Interviewer: What surface of the target does this binder cover?

Designer: A patch of helices and strands, mixing polar side chains with leucines, alanines and tyrosines, on a MarR family EPS-associated transcriptional regulator from Sphingomonadales. The 93-residue minibinder meets it with strands and a loop. All structures and outcomes here are computed predictions, not measurements.

Interviewer: The target sequence is MARLSERESLDYELMLLLEQNPELSQRELSRRLGISLGRVNYCLQALAAKGWVKLENFRQSSHKQRYIYALTPDGIASKGAMTGRFLKRKLAEYDHLKAQIALLERELPKRGGDAK

The starting binder is SKKEEEKKKIEKDLREFLKILEKRLKKKPILAIGSTFIVLSAEINGRIVQLIANYSNGEWLFAVLILDLDDADSETFKEFPTVEEMIEYAAKQ

Backbone model:
């Protein structure tokens, strides 16, 4: 069994967003993921410590300097290796939901389950 | 190289400050080191305080970013000419 943990799943989602949108700020990541800024910062720093993301300085011609996080080659490779495990987690969530629906259907007044 | 020699000096200073923060803080700070950056991130008094050293266009740049965990509109960004001044500022937070 090799599905991602909840923490690893968040790491994957963060890396996926950065790959698709390489100039997102921490606040923008927080909004897109629907998680707190503190959680985003913690995960980004942990990814940076693993060498999977790097900090880049963007000097905007209009105004002040800002910092963004970008995937490194190691980060791209690690995300690619996690893709199957991320899918496995999502399939497990689907199976759990499917089981809950089946349980609720059995709680309904019995009509035989068939179109009779 | 001059870039790498300066990086080693910056890293030494930030690691010394990391040791001070570890004694002061309940949560362990995070030190992330890449080829062109060093970031020390700590949670202090409900805020994330990040000390950033970044190599750009032939020089090391220094900044502190402060993010308030409870106020989505609060963000402080301040630049410093030296790692020593960056650390002095962060130490007051």
């Amino acid at each position: 069994m090799a599905r991602l943990s909840e923490r690893e799943s968040l790491d994957y989602e963060l890396m996926l967003l950065l790959e698709q949108n390489p100039e997102l700020s921490q606040r923008e990541l927080s909004r897109r993921l629907g998680i707190s800024l503190g959680r985003v910062n913690y995960c980004l720093q942990a990814l940076a410590a693993k060498g999977w993301v790097k900090l880049e300085n963007f000097r905007q011609s209009s105004h002040k300097q800002r910092y963004i996080y970008a995937l490194t080659p190691d980060g791209i490779a690690s995300k690619g290796a996690m893709t199957g495990r991320f899918l496995k987690r999502k399939l497990a969530e689907y199976d759990h939901l499917k089981a809950q629906i089946a349980l609720l259907e059995r709680e309904l007044p019995k009509r035989g389950g068939d179109a009779k | 190289s001059k870039k790498e020699e300066e990086k080693k000096k910056i890293e030494k200073d930030l690691r010394e400050f990391l040791k001070i923060l570890e004694k002061r803080l309940k949560k362990k700070p995070i030190l992330a080191i890449g080829s062109t950056f060093i970031v020390l991130s700590a949670e202090i008094n409900g805020r994330i305080v990040q000390l950033i050293a970044n190599y750009s266009n032939g020089e090391w740049l220094f900044a502190v970013l402060i993010l308030d965990l409870d106020d989505a509109d609060s963000e402080t960004f301040k630049e410093f000419p030296t790692v020593e001044e960056m650390i002095e500022y962060a130490a007051k937070q």

What do the binder mutations L61I and D73E do in the first round?

Designer: Leu61, on strand 4, grazes the target's Asn57 and Tyr67, while Asp73 in the loop has no lasting contact. Computed binding is about unchanged, so the start remains our baseline, the best design so far. Both replacements keep similar chemistry and contacts, although the binder's Gln50 gains a hydrogen bond to the target's Tyr69.

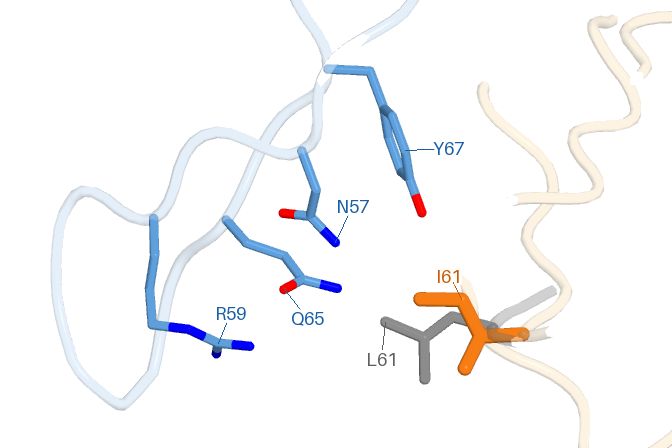
L61I near Asn57, Arg59, Gln65 and Tyr67, with the old side chain gray, the new one orange and target residues blue. Dashes in these pictures mark polar contacts in a single prediction; the text follows the consensus of the predictions, so the two can differ.

Interviewer: What about L69Y with E75Q?

Designer: These loop residues only brush the target, Leu69 at Gly38 and Glu75 at Arg27. The pair ranks far worse and is dropped. No reliable pose emerges, and such light contacts don't explain why.

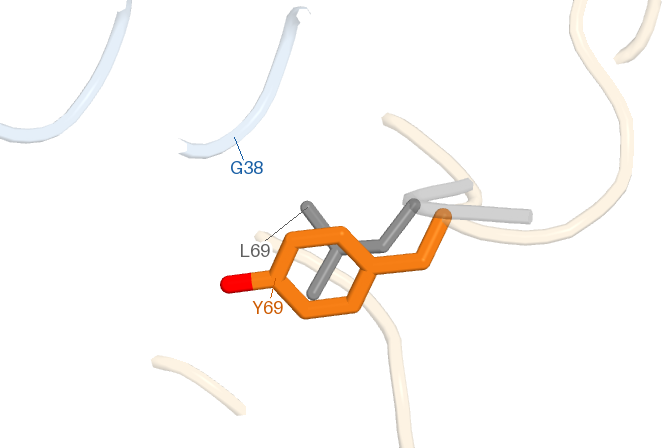
L69Y overlaid on the baseline's pose, beside target Gly38.

Interviewer: And I52L with A72E?

Designer: Ile52 on strand 3 rests against the target's Tyr67, and the backbone of loop residue Ala72 hydrogen-bonds to target Arg27. Computed binding goes up, making this the baseline. Glu72 keeps the backbone bond, and Leu52 reaches target Leu55 as well as Tyr67. That broader hydrophobic contact may help, as may a negative charge near arginine.

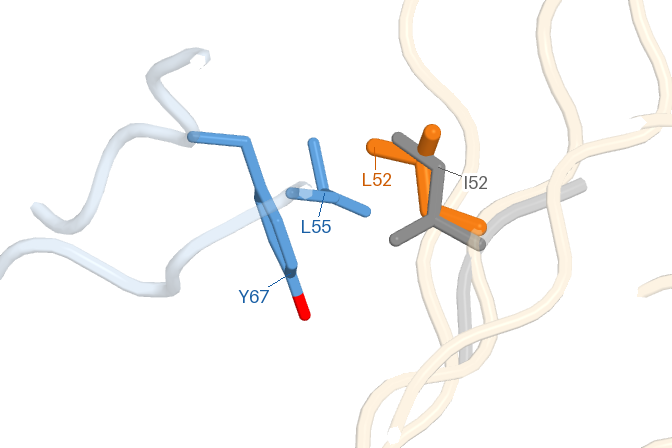
I52L with target Leu55 and Tyr67.

Interviewer: How do A32E and F37D fare?

Designer: Ala32 on strand 1 sits against the target's Ala48 and Ala49, and Phe37 on strand 2 covers its Ala48, Lys54 and Leu55. Computed binding goes down sharply, and neither is kept. The binder cannot be placed with confidence, plausibly because burying carboxylates against a largely nonpolar surface is costly.

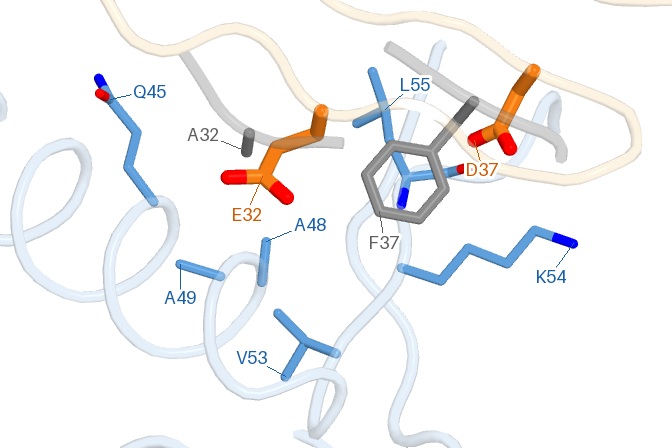
A32E and F37D with target Gln45, Ala48, Ala49, Val53, Lys54 and Leu55.

Interviewer: What happens with I33V?

Designer: Ile33, on strand 1, just skims target Ala48. The ranking hardly moves, and the baseline stays. Valine makes no consistent contact, suggesting that the original one matters little.

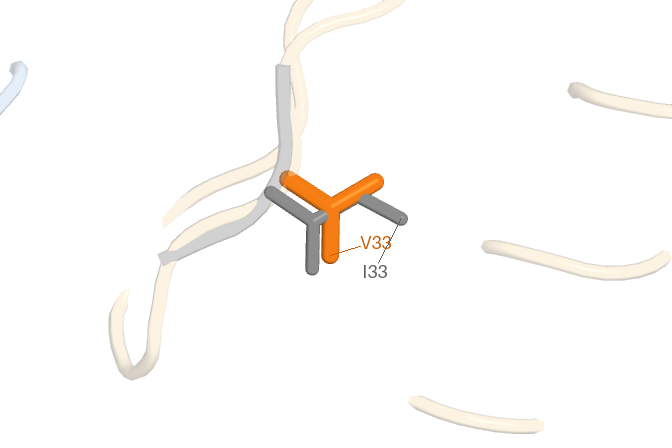
I33V, with no target residue near enough to draw.

Interviewer: And S74E in the loop?

Designer: Ser74 hydrogen-bonds to target Arg27 through both backbone and side chain. Computed binding holds about level, so serine stays. Glutamate keeps only the backbone bond; perhaps that suffices, or its charge offsets the loss.

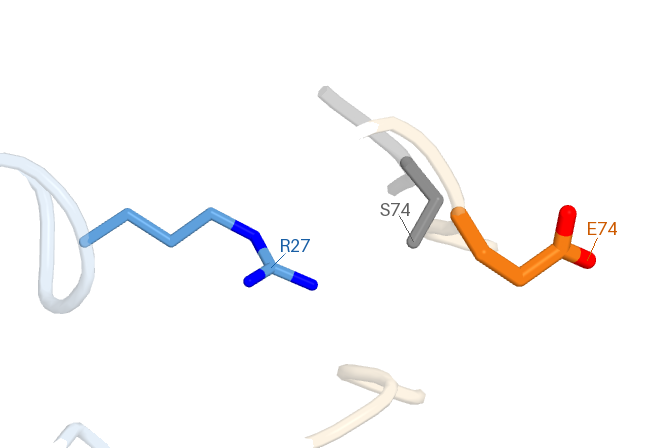
S74E beside target Arg27.

Interviewer: This round pairs L52A with N54V. What follows?

Designer: Both strand 3 residues touch the target's Tyr67, and Leu52 also meets its Leu55. The variant ranks better and becomes the baseline. Ala52 retains only Tyr67, while Val54 lies against target Leu55, Glu56, Asn57 and Tyr67. The binder's Gln50 also gains a hydrogen bond to target Tyr69. Valine suits strands and may take over the packing that leucine supplied, though neither mutation is tested alone.

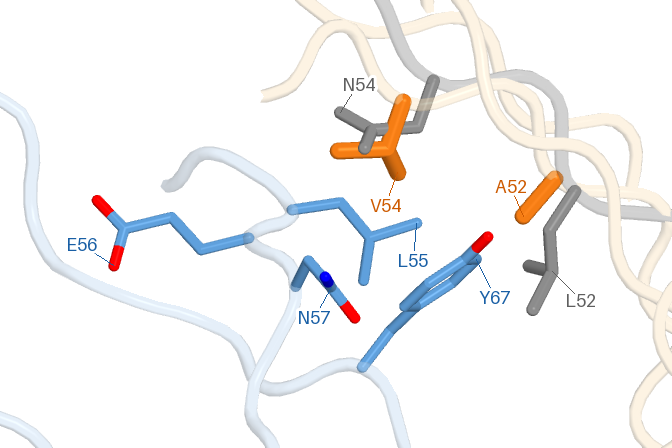
N54V and L52A with target Leu55, Glu56, Asn57 and Tyr67.

Interviewer: What does F77I do?

Designer: Phe77 on strand 5 spans the target's Gln65, Arg66 and Tyr67. The design ranks about the same and isn't adopted. Ile77 touches only Tyr67, which loses contact with the binder's Ala52 but gains a hydrogen bond from its Glu79. These changes may cancel.

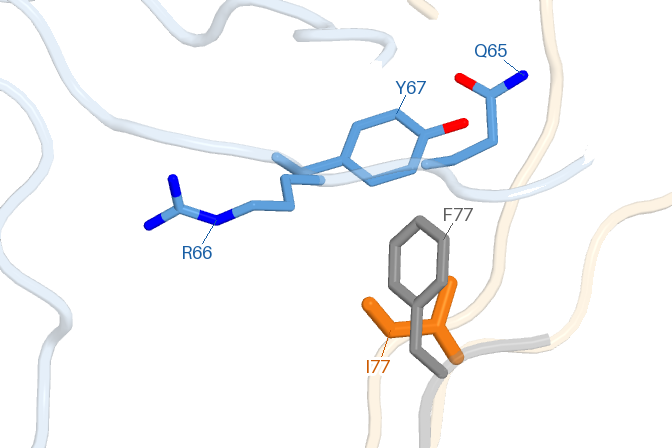
F77I with target Gln65, Arg66 and Tyr67.

Interviewer: How about A32F?

Designer: Ala32 faces the target's helical Ala48 and Ala49. Phenylalanine ranks far worse, so alanine stays. There is no dependable pose, and I infer that a ring cannot fit where a methyl group does.

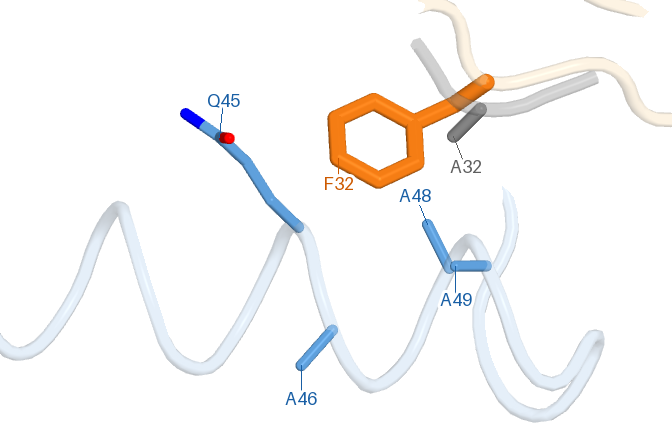
A32F with target Gln45, Ala46, Ala48 and Ala49.

Interviewer: And S41K together with F77L?

Designer: Ser41 on strand 2 hydrogen-bonds to the target's Asn41 and touches its Gln45, while Phe77 covers target Gln65, Arg66 and Tyr67. Computed binding goes down steeply, and the pair is discarded. The pose becomes uncertain. Since position 77 tolerates isoleucine, I suspect the long, charged lysine, but this round doesn't isolate it.

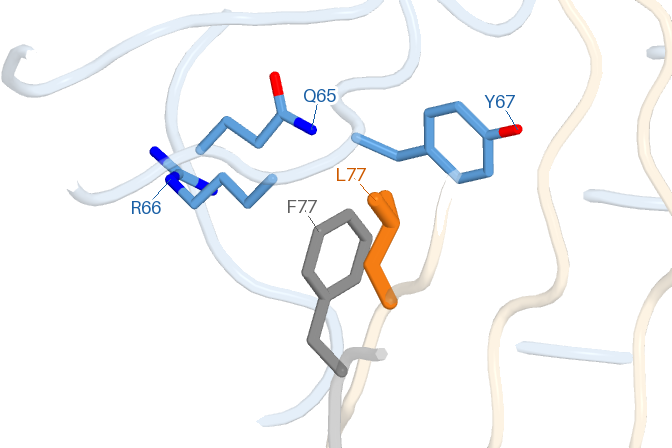
F77L with target Gln65, Arg66 and Tyr67.

Interviewer: What comes of L67V?

Designer: Leu67 on strand 4 leans on target Gln26 and Leu37. Valine ranks worse and isn't kept. It reaches only Leu37, and the binder's Asp68 and Asp71 lose their backbone bonds to target Arg27. The shorter side chain may let the adjoining loop shift.

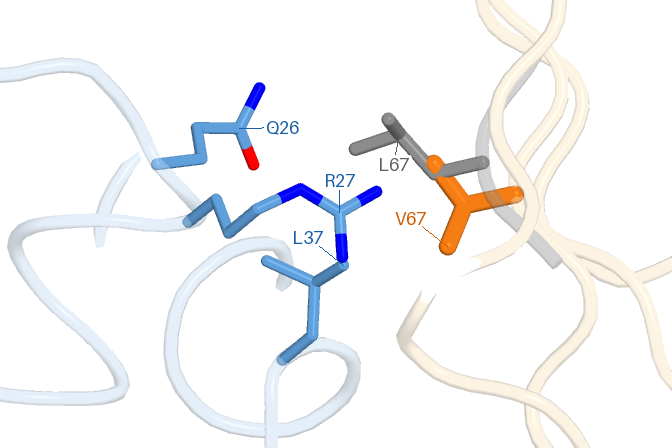
L67V with target Gln26, Arg27 and Leu37.

Interviewer: And I30M, on strand 1?

Designer: Ile30 contacts the target's Tyr42 and Gln45. With methionine, computed binding goes up, giving a new baseline. Met30 keeps both contacts and adds target Ala46, probably because its longer, flexible chain follows the helix further. The binder's Val39 also gains contact with Gln45, and its Ser74 a side-chain bond to target Arg27.

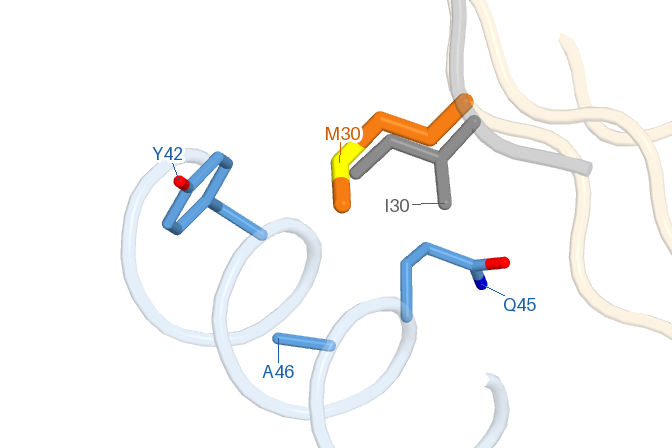
I30M with target Tyr42, Gln45 and Ala46.

Interviewer: How does F37I compare?

Designer: Phe37 lies across target Ala48, Lys54 and Leu55. The mutant ranks far worse, leaving the baseline in place. No trustworthy pose is predicted. Hydrophobicity alone seems insufficient here, and the ring's broad, flat shape probably matters.

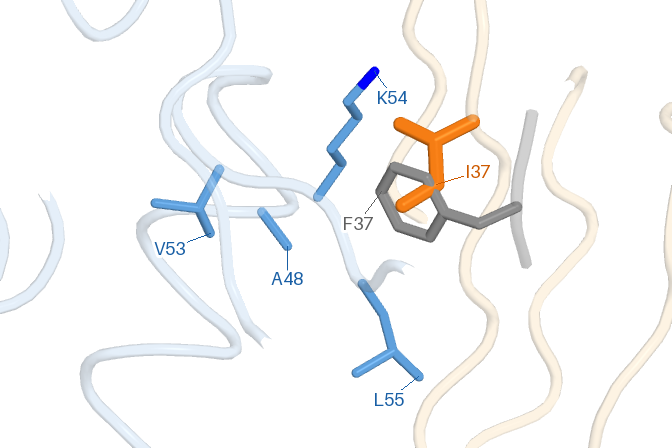
F37I with target Ala48, Val53, Lys54 and Leu55.

Interviewer: What does L67V do on the present baseline?

Designer: Leu67 now touches target Gln26, Arg27 and Leu37. Computed binding goes down again, so leucine stays. Valine retains only Leu37, the same backbone bonds to Arg27 disappear, and the binder's Leu69 loses its contact with Leu37. This supports the idea that Leu67 positions the loop.

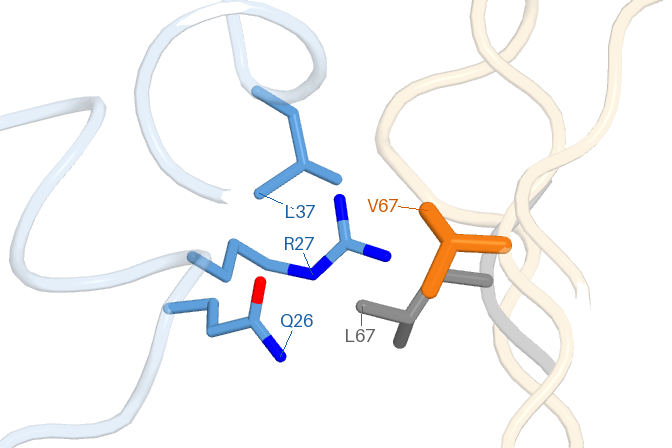
L67V beside target Gln26, Arg27 and Leu37.

Interviewer: What about V39I?

Designer: Val39 on strand 2 meets target Gln45 and Leu55. There is little change in rank, and valine remains. Isoleucine trades Gln45 for target Tyr69, while the binder's Gln50 gains a hydrogen bond to Gln45, apparently an even exchange.

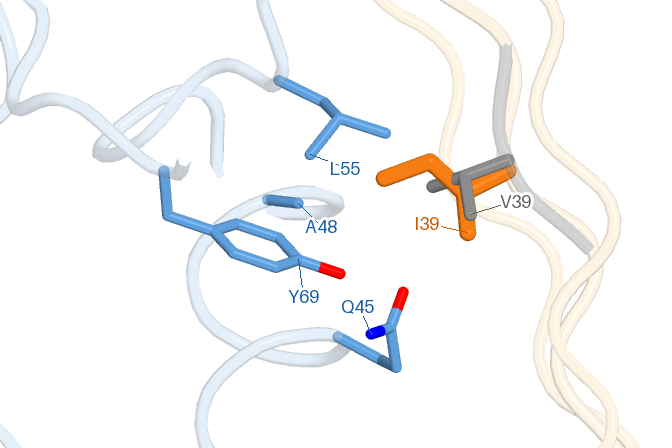
V39I with target Gln45, Ala48, Leu55 and Tyr69.

Interviewer: And I48L with L69F?

Designer: Ile48 on strand 3 touches target Leu37 and Asn41, and Leu69 also touches Leu37. Computed binding is much the same, so the baseline holds. Leu48 keeps Asn41 and Phe69 keeps Leu37. The binder's Ala32, Val39 and Ser41 lose interactions with target Ala49, Gln45 and Asn41 respectively, and the contacts don't explain why that costs so little.

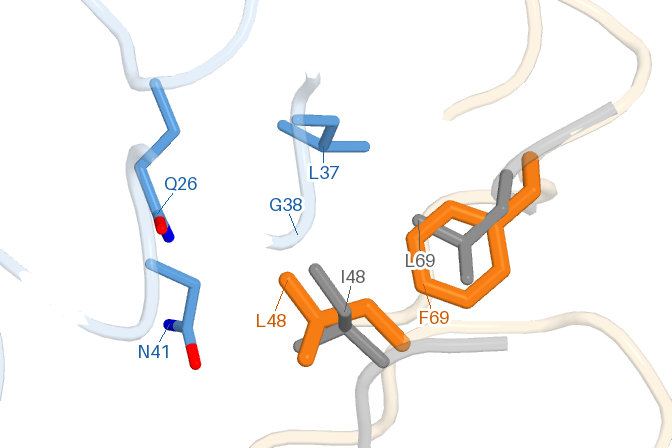
I48L and L69F with target Gln26, Leu37, Gly38 and Asn41.

Interviewer: What happens with L67F and S74P?

Designer: Leu67 contacts target Gln26, Arg27 and Leu37, and Ser74 hydrogen-bonds to Arg27. This combination ranks far worse and is set aside. Phe67 loses Arg27, Pro74 has no stable contact, and a backbone bond to Arg27 moves from the binder's Glu72 to its Asp73. Proline's constrained backbone may reshape the loop, though the bulkier ring could contribute.

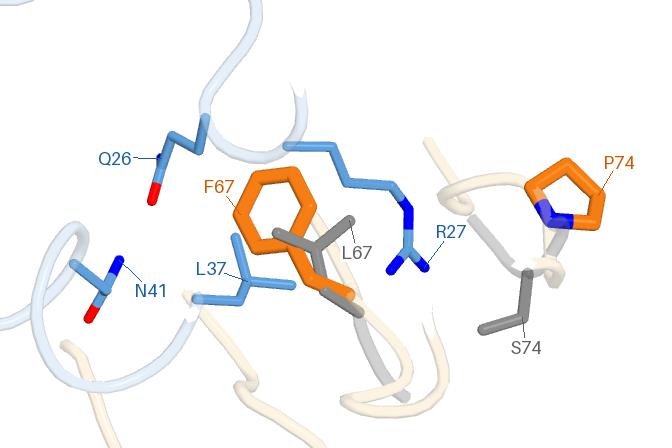
L67F and S74P with target Gln26, Arg27, Leu37 and Asn41.

Interviewer: Which design is best overall?

Designer: The one carrying I30M, I52A (by way of leucine), N54V and A72E. It ranks far better than the start, with a confidently predicted interface. Its sequence is SKKEEEKKKIEKDLREFLKILEKRLKKKPMLAIGSTFIVLSAEINGRIVQLAAVYSNGEWLFAVLILDLDDEDSETFKEFPTVEEMIEYAAKQ

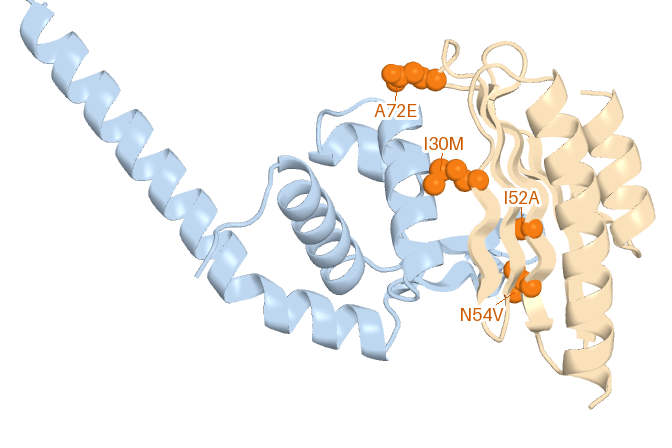
The final complex, with the target pale blue, the binder pale orange and side chains that differ from the start as orange spheres.

Interviewer: So what does this target want from a binder?

Designer: The predictions favor strands with closely fitted nonpolar side chains. That means flexible Met30 along the target's Tyr42, Gln45 and Ala46, tiny Ala32 against its Ala48 and Ala49, and aromatic Phe37 over its Lys54 and Leu55. Around target Tyr67, they favor Ala52 paired with Val54, plus phenylalanine or isoleucine at 77. They also favor Leu67 beside a loop whose backbone hydrogen-bonds to target Arg27.

They argue against bulk at binder position 32, losing the ring at 37 and shortening Leu67. With less certainty, because these mutations come in pairs, they disfavor acids at 32 and 37, lysine in place of small, polar Ser41, L69Y with E75Q, and L67F with S74P.